# Minibinder substitutions against a Nocardia PepSY domain-containing protein

The target was a PepSY domain-containing protein from Nocardia.

Target sequence: MLIVGLVVVILALTRNSGSHTAAPVPPTPPLSAALSCPSRVDGAVTIGNGAGGTDSGTAAILGFQHGFYSERSGAVARSFVAPDAANVSTPEIIQKAIDEQIPRGTTYCLRVEQLAGDRYNVDLTEHRPDGTTTVYRQQVSTVVRDNKNLIYAINER

Starting binder sequence: KKRYKYFYDENGELVAIMIFVYDDDYYDYDDYFMPQLSSMNIARFLLKERGIKNFSVYTEDEDDD

Structure prediction before any mutation:
């Protein structure tokens, strides 16, 4: 496998305060506590970080991320993905990503919105122990294999 | 072919753009986690050094036409 032509260019567009119109309230210090993620279902939207399952596409999405973040197991995460998935790495590569790039103590919360059929918009909010919070925006498709709902593709949006 | 990642802070202000340039010859294995996670770690580090700890990422691929 050859990685070809990856050039990363970061262009920082920082707004300058052009006048001293300081905020009337000092900034609140960043929270370092774990991300709160109450489980709820509201129509087509599911919010949570539970263990999931294969009874629905939403359950498979929950299970994948729980395997990734909570169990920290590439094998468990990959078990929620179709064997013939279009763009999801092997269990070994997922495990390496967990081990090398996801600090222990990282928390997460999913907002899974079912679109038509087997497609989902997923907002993954990740909070790391160093105090950073990142929202990843995904579109996920699912398939049924052997009576299980499994992830077929994960795309960034 | 290019992929753009736009980073927005909590106020909706654009604070960074990442540009990925990669070959059109896509191989059979999609490494969803390794290239994307590594680049996000770099972005997170650089934004944190500028005091930007919370951001959302929007992704757009260049059209082929």
């Amino acid at each position: 496998m050859l990685i070809v032509g990856l050039v990363v260019v970061i262009l920082a567009l920082t707004r300058n305060s052009g006048s001293h119109t300081a905020a009337p309230v000092p900034p609140t210090p960043p929270l370092s506590a774990a991300l709160s993620c109450p489980s709820r279902v509201d129509g087509a939207v599911t919010i949570g970080n539970g263990a999931g399952g294969t009874d629905s596409g939403t359950a498979a999405i929950l299970g994948f991320q729980h395997g990734f973040y909570s169990e920290r197991s590439g094998a468990v995460a990959r078990s929620f993905v179709a064997p013939d998935a279009a763009n999801v790495s092997t269990p070994e590569i997922i495990q390496k990503a967990i081990d090398e790039q996801i600090p222990r103590g990282t928390t997460y919360c999913l907002r899974v919105e079912q679109l038509a059929g087997d497609r989902y918009n997923v907002d993954l909010t990740e909070h790391r122990p160093d105090g950073t919070t990142t929202v990843y925006r995904q579109q996920v498709s699912t398939v049924v294999r052997d009576n299980k709902n499994l992830i077929y593709a994960i795309n960034e949006r | 072919k290019k992929r753009y990642k736009y980073f927005y802070d909590e106020n909706g202000e654009l604070v960074a753009i990442m540009i990925f340039v990669y070959d059109d010859d896509y191989y059979d294995y999609d490494d969803y986690f390794m290239p994307q996670l590594s680049s996000m770690n770099i972005a997170r580090f650089l934004l944190k050094e500028r005091g930007i700890k919370n951001f959302s990422v929007y992704t757009e691929d260049e059209d082929d036409d």

All structures and outcomes here came from computational prediction, and none was confirmed by experiment.

## The binder helix and its neighbouring strand

The first candidate changed R to K at position 44, in the binder helix. R44 had formed a salt bridge with target E126, hydrogen-bonded to Y136, and rested against T132 and the like-charged R128. I'd call this substitution a heavy loser for predicted binding. No reliable complex emerged. Lysine keeps the charge but lacks arginine's broad hydrogen-bonding tip, so charge alone was apparently insufficient.

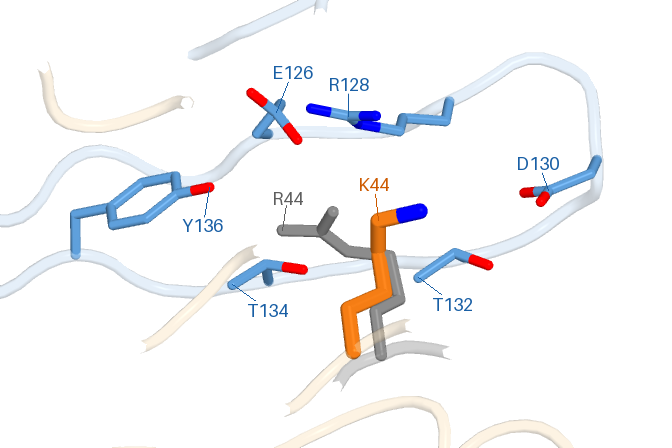
R to K at position 44 near target E126, R128 and Y136, with the old side chain gray, the new one orange and target residues blue. In every panel, a dashed line is a polar contact in that particular model; a bond that most other predictions lack is treated as absent in the text.

Next came E to W at position 13 and M to T at position 34. Loop residue E13 had no stable partner, while helical M34 lay against target I93, K96 and A97. The variant's predicted binding underperformed the parent sequence, the best design so far. The pose moved, with W13 meeting target G18, S19 and H20, and T34 only grazing A97. Threonine's shorter reach and weaker helix preference may have contributed.

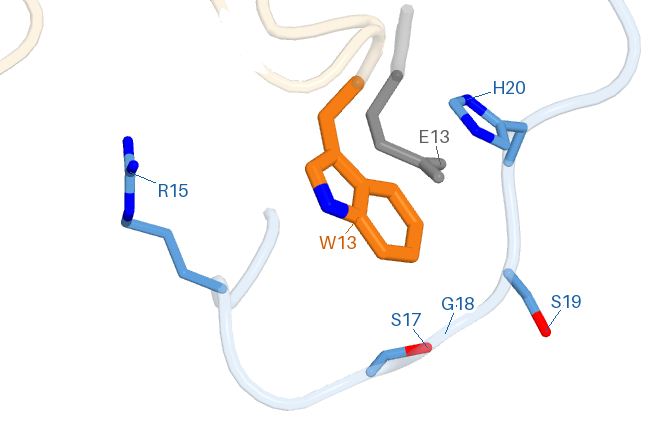
E to W at position 13, beside target G18, S19 and H20.

Another candidate combined F to M at position 20 with L to F at position 37. F20, on the binder's second strand, had covered target L6 and V8, and helical L37 had brushed F68, A97 and Q101. With these substitutions, modelled binding was compromised. Both new side chains made only faint contact, and binder S38 and N41 lost hydrogen bonds to target Q101 and R128, respectively. The bulkier F37 may have disturbed that stretch of helix.

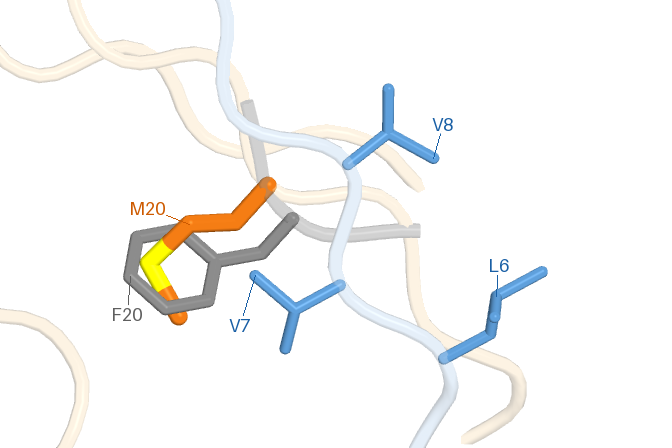
F to M at position 20, beside target L6, V7 and V8.

Y to Q at position 32 replaced a helix residue that had hydrogen-bonded to target Q138 and leaned on I154. I'd call it a loser for predicted binding. Q32 merely skimmed target A86 through S89, and binder D31, M34 and S38 also lost contacts. Glutamine apparently could not hold the helix as the ring had in this pose.

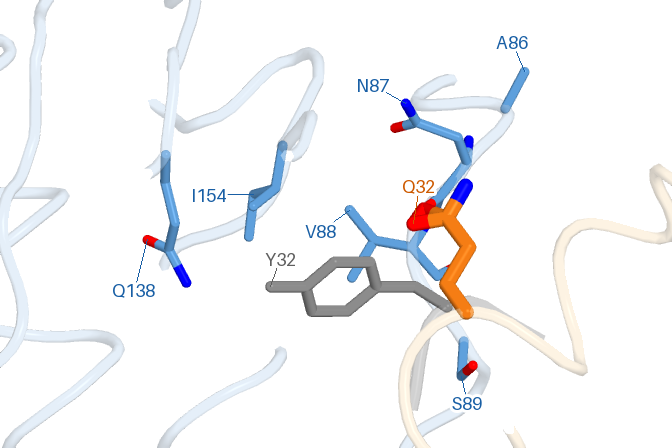
Y to Q at position 32, with target A86 through S89, Q138 and I154.

Two helix substitutions followed, S to K at position 38 and K to L at position 48. S38 had hydrogen-bonded to target Q101, while K48 had lain against D130 and T132, forming a salt bridge with D130. Predicted binding outperformed the parent sequence, and both were carried forward. In a shifted pose, K38 rested on Q101, L48 still covered D130 and T132, and binder N41 gained a hydrogen bond to the Q101 backbone. The salt bridge seemed dispensable, though neither substitution could be credited alone.

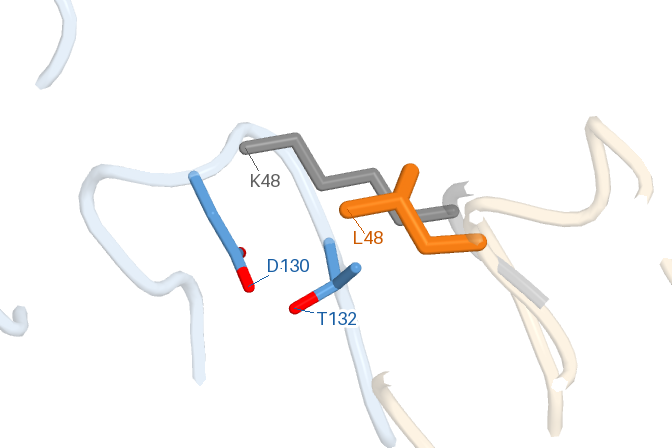
K to L at position 48, against target D130 and T132.

## The helix and the strands on either side

Y to Q at position 32 returned, joined by Y to T at position 58. Binder Y32 now made a backbone hydrogen bond to target S89, and Y58, on the third strand, lay against R137. Modelled binding was severely compromised, with no dependable pose. Q32 had already fared poorly alone, and shortening position 58 may also have removed support for R137.

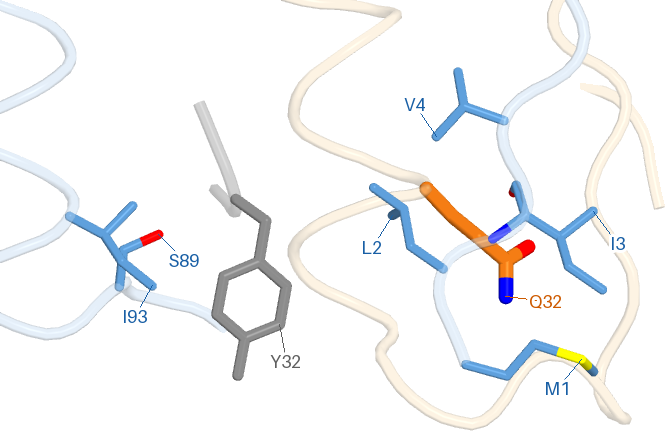
Y to Q at position 32, overlaid on the parent pose near target M1 through V4, S89 and I93.

The next candidate carried F to R at position 20 and R to E at position 44. F20 had only brushed target G5 and L6, while R44 retained its contacts around E126. I'd call the pair a major loser for predicted binding. The complex could not be placed with confidence. Plausibly, E44 repelled E126, or R20 was ill suited to the target's greasy N-terminal segment.

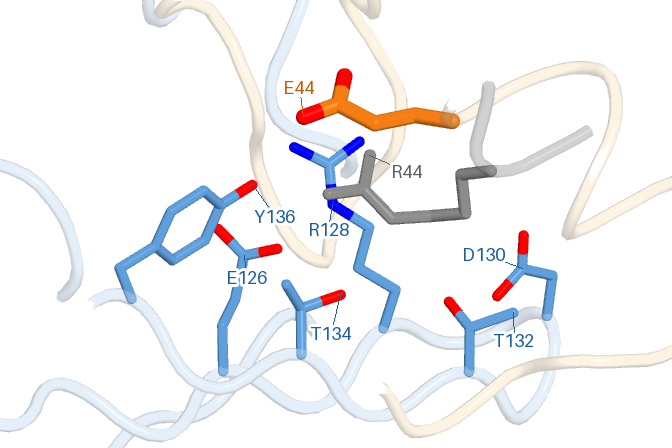
R to E at position 44, overlaid on the parent pose near target E126, R128 and Y136.

L to Y at position 48 was paired with T to Q at position 59. L48 had covered target D130 and T132. T59, on the third strand, had hydrogen-bonded to E156 and paired with the R157 backbone. Predicted binding fell far below that of the parent sequence, and no convincing pose remained. Threonine's branched side chain favors strands, so losing it may have loosened the pairing, although Y48 could also have been responsible.

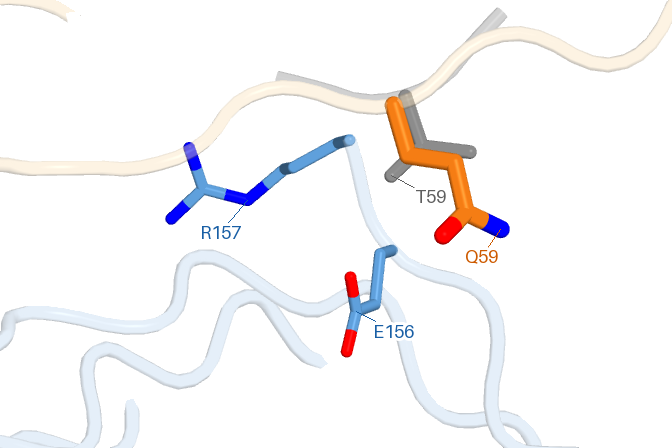
T to Q at position 59, beside target E156 and R157.

M to F at position 40 came with T to E at position 59. Helical M40 had rested on target Y136, and T59 had held E156 and R157. Modelled binding was badly compromised, leaving the arrangement uncertain. E59 would bring a negative charge beside E156, and a rigid ring might fit Y136 less well than flexible methionine.

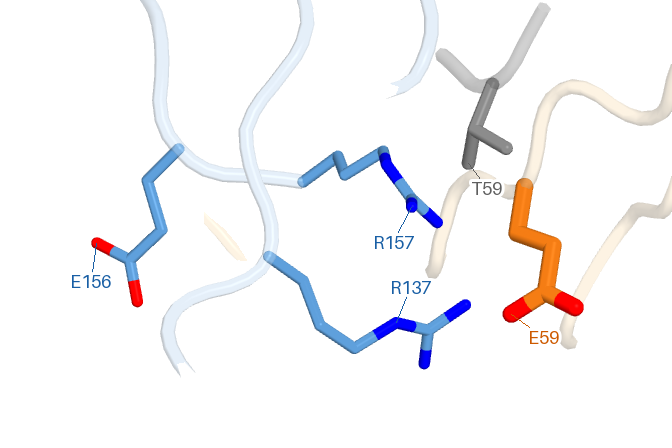
T to E at position 59, near target R137, E156 and R157.

A broader candidate changed Y to N at position 29, Q to Y at position 36, K to H at position 53 and Y to Q at position 58. Helical Y29 and Q36 had grazed target N87 and E156, respectively, loop residue K53 had paired with the T133 backbone, and Y58 had lain on R137. I'd call the set a heavy loser for predicted binding. Without a trustworthy pose, the contacts could not identify the cause.

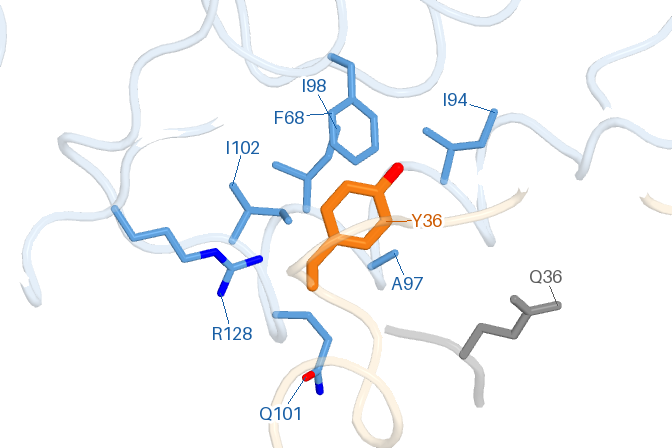
Q to Y at position 36, overlaid on the parent pose near target F68, I94, A97 and Q101.

A to V at position 16 accompanied R to L at position 44. A16, on the second strand, had lightly touched target I10 and L11, while R44 had engaged E126 and Y136. The variant greatly underperformed the parent sequence in predicted binding and gave no reliable pose. Leucine could not supply those polar contacts, but the role of V16 was unresolved.

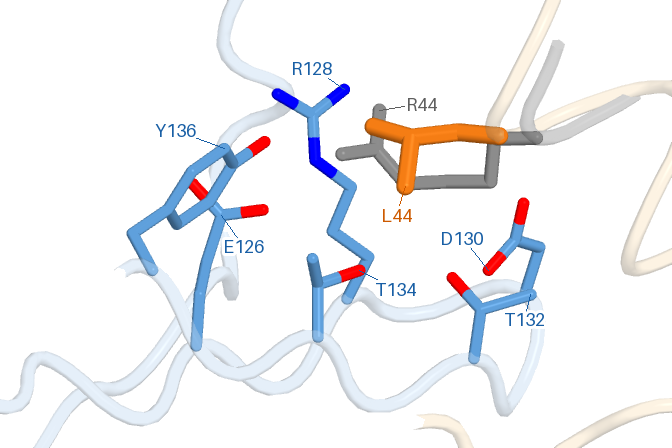
R to L at position 44, overlaid on the parent pose near target E126, T132 and Y136.

The following candidate combined F to Y at position 20, R to K at position 50, F to Y at position 55 and Y to E at position 58. F20 had brushed target G5 and L6, and helical R50 had hydrogen-bonded to the L11 backbone. Third-strand F55 had paired with T133 and V135 while covering T134, and Y58 had lain on R137.

Modelled binding was essentially untouched, and the parent sequence stayed. The pose shifted, with Y20 meeting target I3 and L6, Y55 preserving the old contacts, and E58 forming a salt bridge with R137. K50 lost the hydrogen bond, so gains and losses may have cancelled.

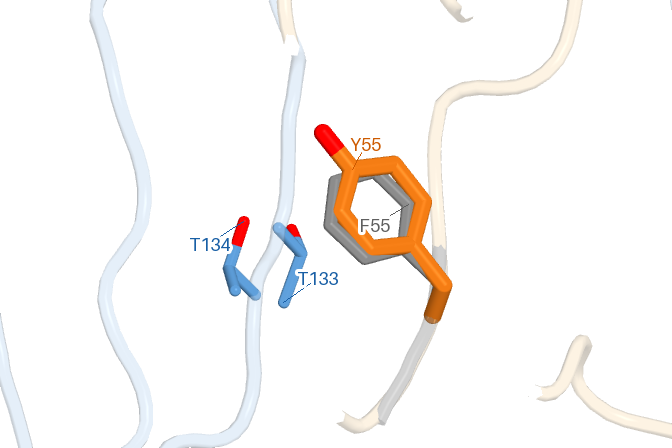
F to Y at position 55, beside target T133 and T134.

## Side chains along the helix

R to Q at position 44 replaced the arginine that contacted target E126, R128, T132 and Y136. I'd call it a major loser for predicted binding. No credible complex formed. Shorter, uncharged glutamine presumably could not reproduce the contacts on which this parent sequence relied.

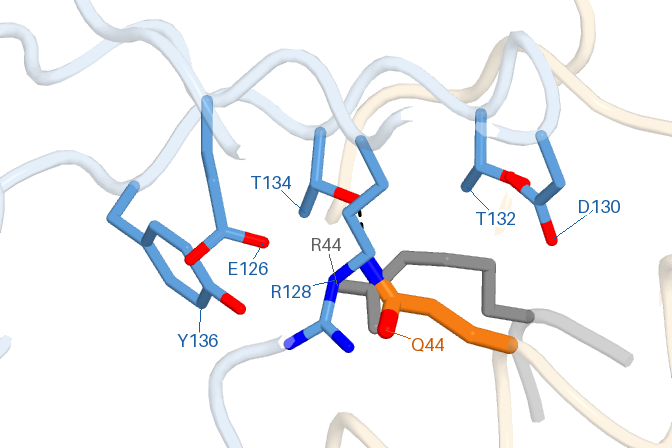
R to Q at position 44, near target E126, R128, T132 and Y136.

D to E at position 31 was combined with Y to L at position 32. D31 had grazed target S89, and Y32 had made a backbone hydrogen bond to it. Predicted binding outperformed the parent sequence, so both were kept. E31 just reached target L2, and L32 had no consistent partner. These contacts did not explain the gain, though both new residues favor helices more than those they replaced.

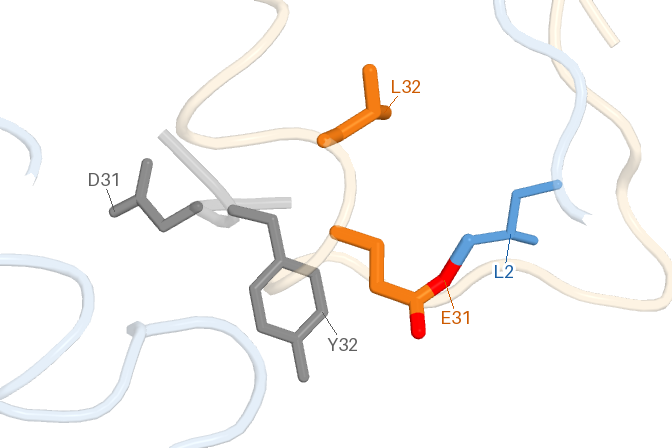
D to E at position 31 and Y to L at position 32 near target L2, with the old binder overlaid on the new pose.

Next were E to Q at position 13 and M to Y at position 40. E13 had lacked a steady partner, and M40 had rested on target Y136. Modelled binding was severely compromised. Q13 skimmed target T14 and R15, while Y40 kept the Y136 contact and added a hydrogen bond to E156. The contacts offered no explanation, but both candidates with a ring at position 40 had now fared badly.

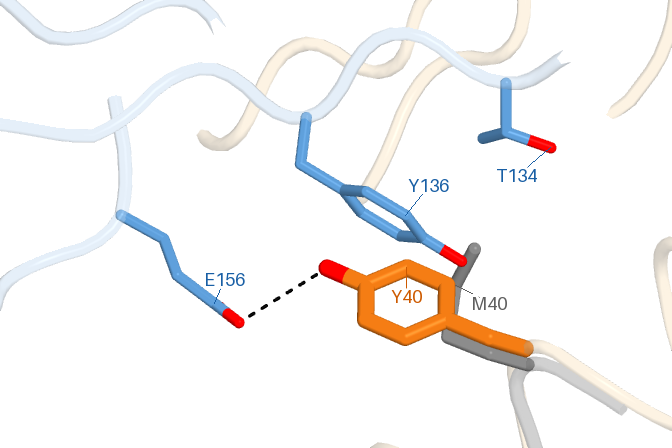
M to Y at position 40, near target T134, Y136 and E156.

## The target's N-terminal segment and the R137 strand

M to L at position 18 altered a second-strand residue that had lain against target V8. I'd call it neutral for predicted binding, and it was not retained. L18 only brushed V8 and V9, while binder Y26 and Y27 gained contact with target V4. One hydrophobic side chain apparently served about as well as the other.

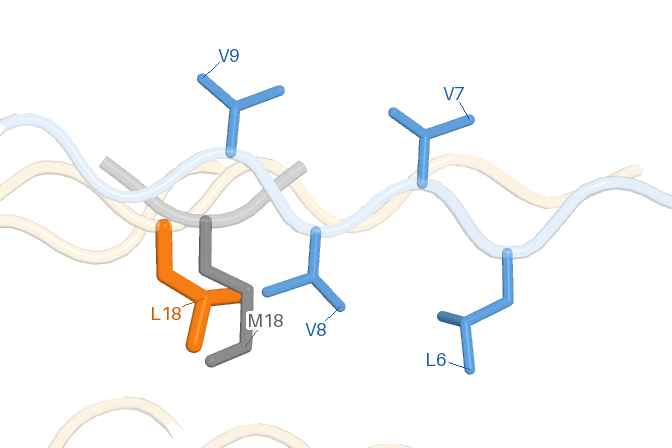
M to L at position 18, alongside target L6 through V9.

M to L at position 18 then reappeared with Y to Q at position 29, R to I at position 44 and S to E at position 56. M18 had contacted target V8, Y29 had rested on N87, and third-strand S56 had grazed V135. R44 had held E126, T134 and Y136 through polar contacts. Predicted binding outperformed the parent sequence, and all four were carried forward.

L18 brushed target V9, Q29 stayed on N87, and I44 rested on T132. E56 lay across V135 and R137, forming a salt bridge with R137. Binder R44 was therefore replaceable in this setting. The new salt bridge, isoleucine's shape or the earlier changes at positions 31 and 32 may have allowed this, but none was isolated.

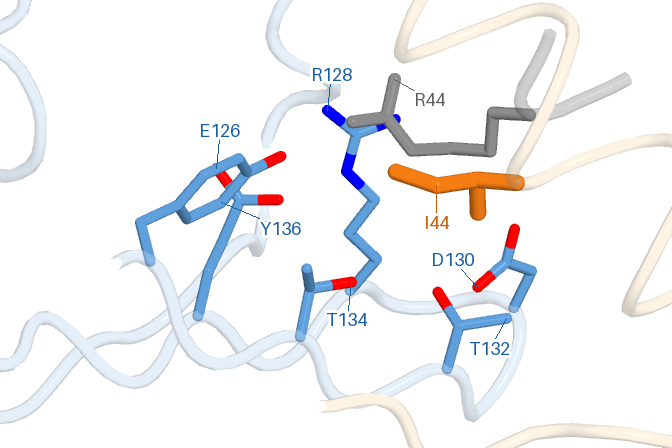
R to I at position 44, near target E126, R128, T132 and Y136.

P to L at position 35 replaced a helix residue with no stable target contact. Modelled binding improved, and the substitution was kept. L35 settled against target V7 and V9, and binder L14 and V15 gained hydrogen bonds to T14, although a few contacts elsewhere disappeared. Leucine probably helped by covering the valines and restoring a backbone NH that proline lacks.

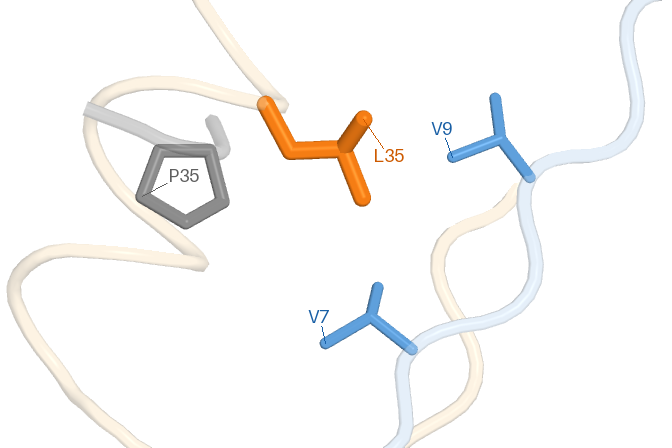
P to L at position 35, against target V7 and V9.

## The complex and the target's preferences

That candidate was the best overall, with a confidently modelled interface and far better predicted binding than the start. It carried L18, Q29, E31, L32, L35, K38, I44, L48 and E56.

Final binder sequence: KKRYKYFYDENGELVAILIFVYDDDYYDQDELFMLQLKSMNIAIFLLLERGIKNFEVYTEDEDDD

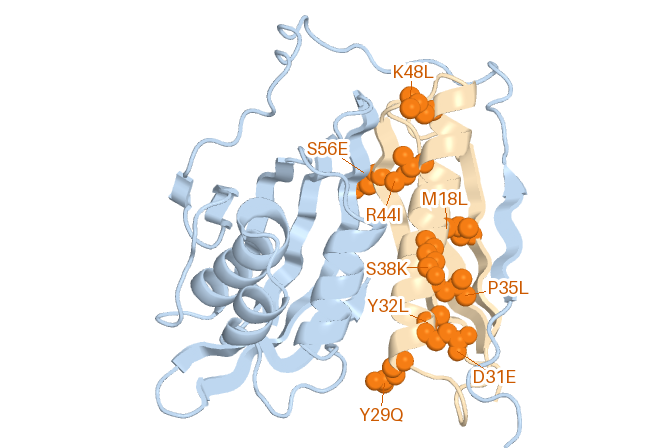
The whole final complex, with the target pale blue, the binder pale orange and side chains that differ from the start as orange spheres.

The predictions favored backbone pairing along two target segments. Binder positions 15, 17, 19 and 21 paired with target T14, A12, I10 and V8, a register shifted by one residue from the start. Binder positions 53, 55 and 57 paired with target T133 and V135, and T59 with R157. Strand-friendly residues suited these sites.

They also favored hydrophobic cover. Binder F20, L32 and especially L35 met target V7 or V9, while L46 and L47 covered L13. Binder F33, M34 and L37 lay along the target helix around A97, and M40 rested on Y136. Useful polar partners appeared to be binder N41 for target Q101 and R128, an acid at position 56 for R137, and T59 for E156.

The predictions argued against proline at binder position 35 and glutamine at 32. With less certainty, since other substitutions came along, they disfavored threonine at 34, rings at 40, and glutamine or glutamate at 59. At position 44 they favored arginine in the earlier backgrounds, and accepted isoleucine in the one combination that included it.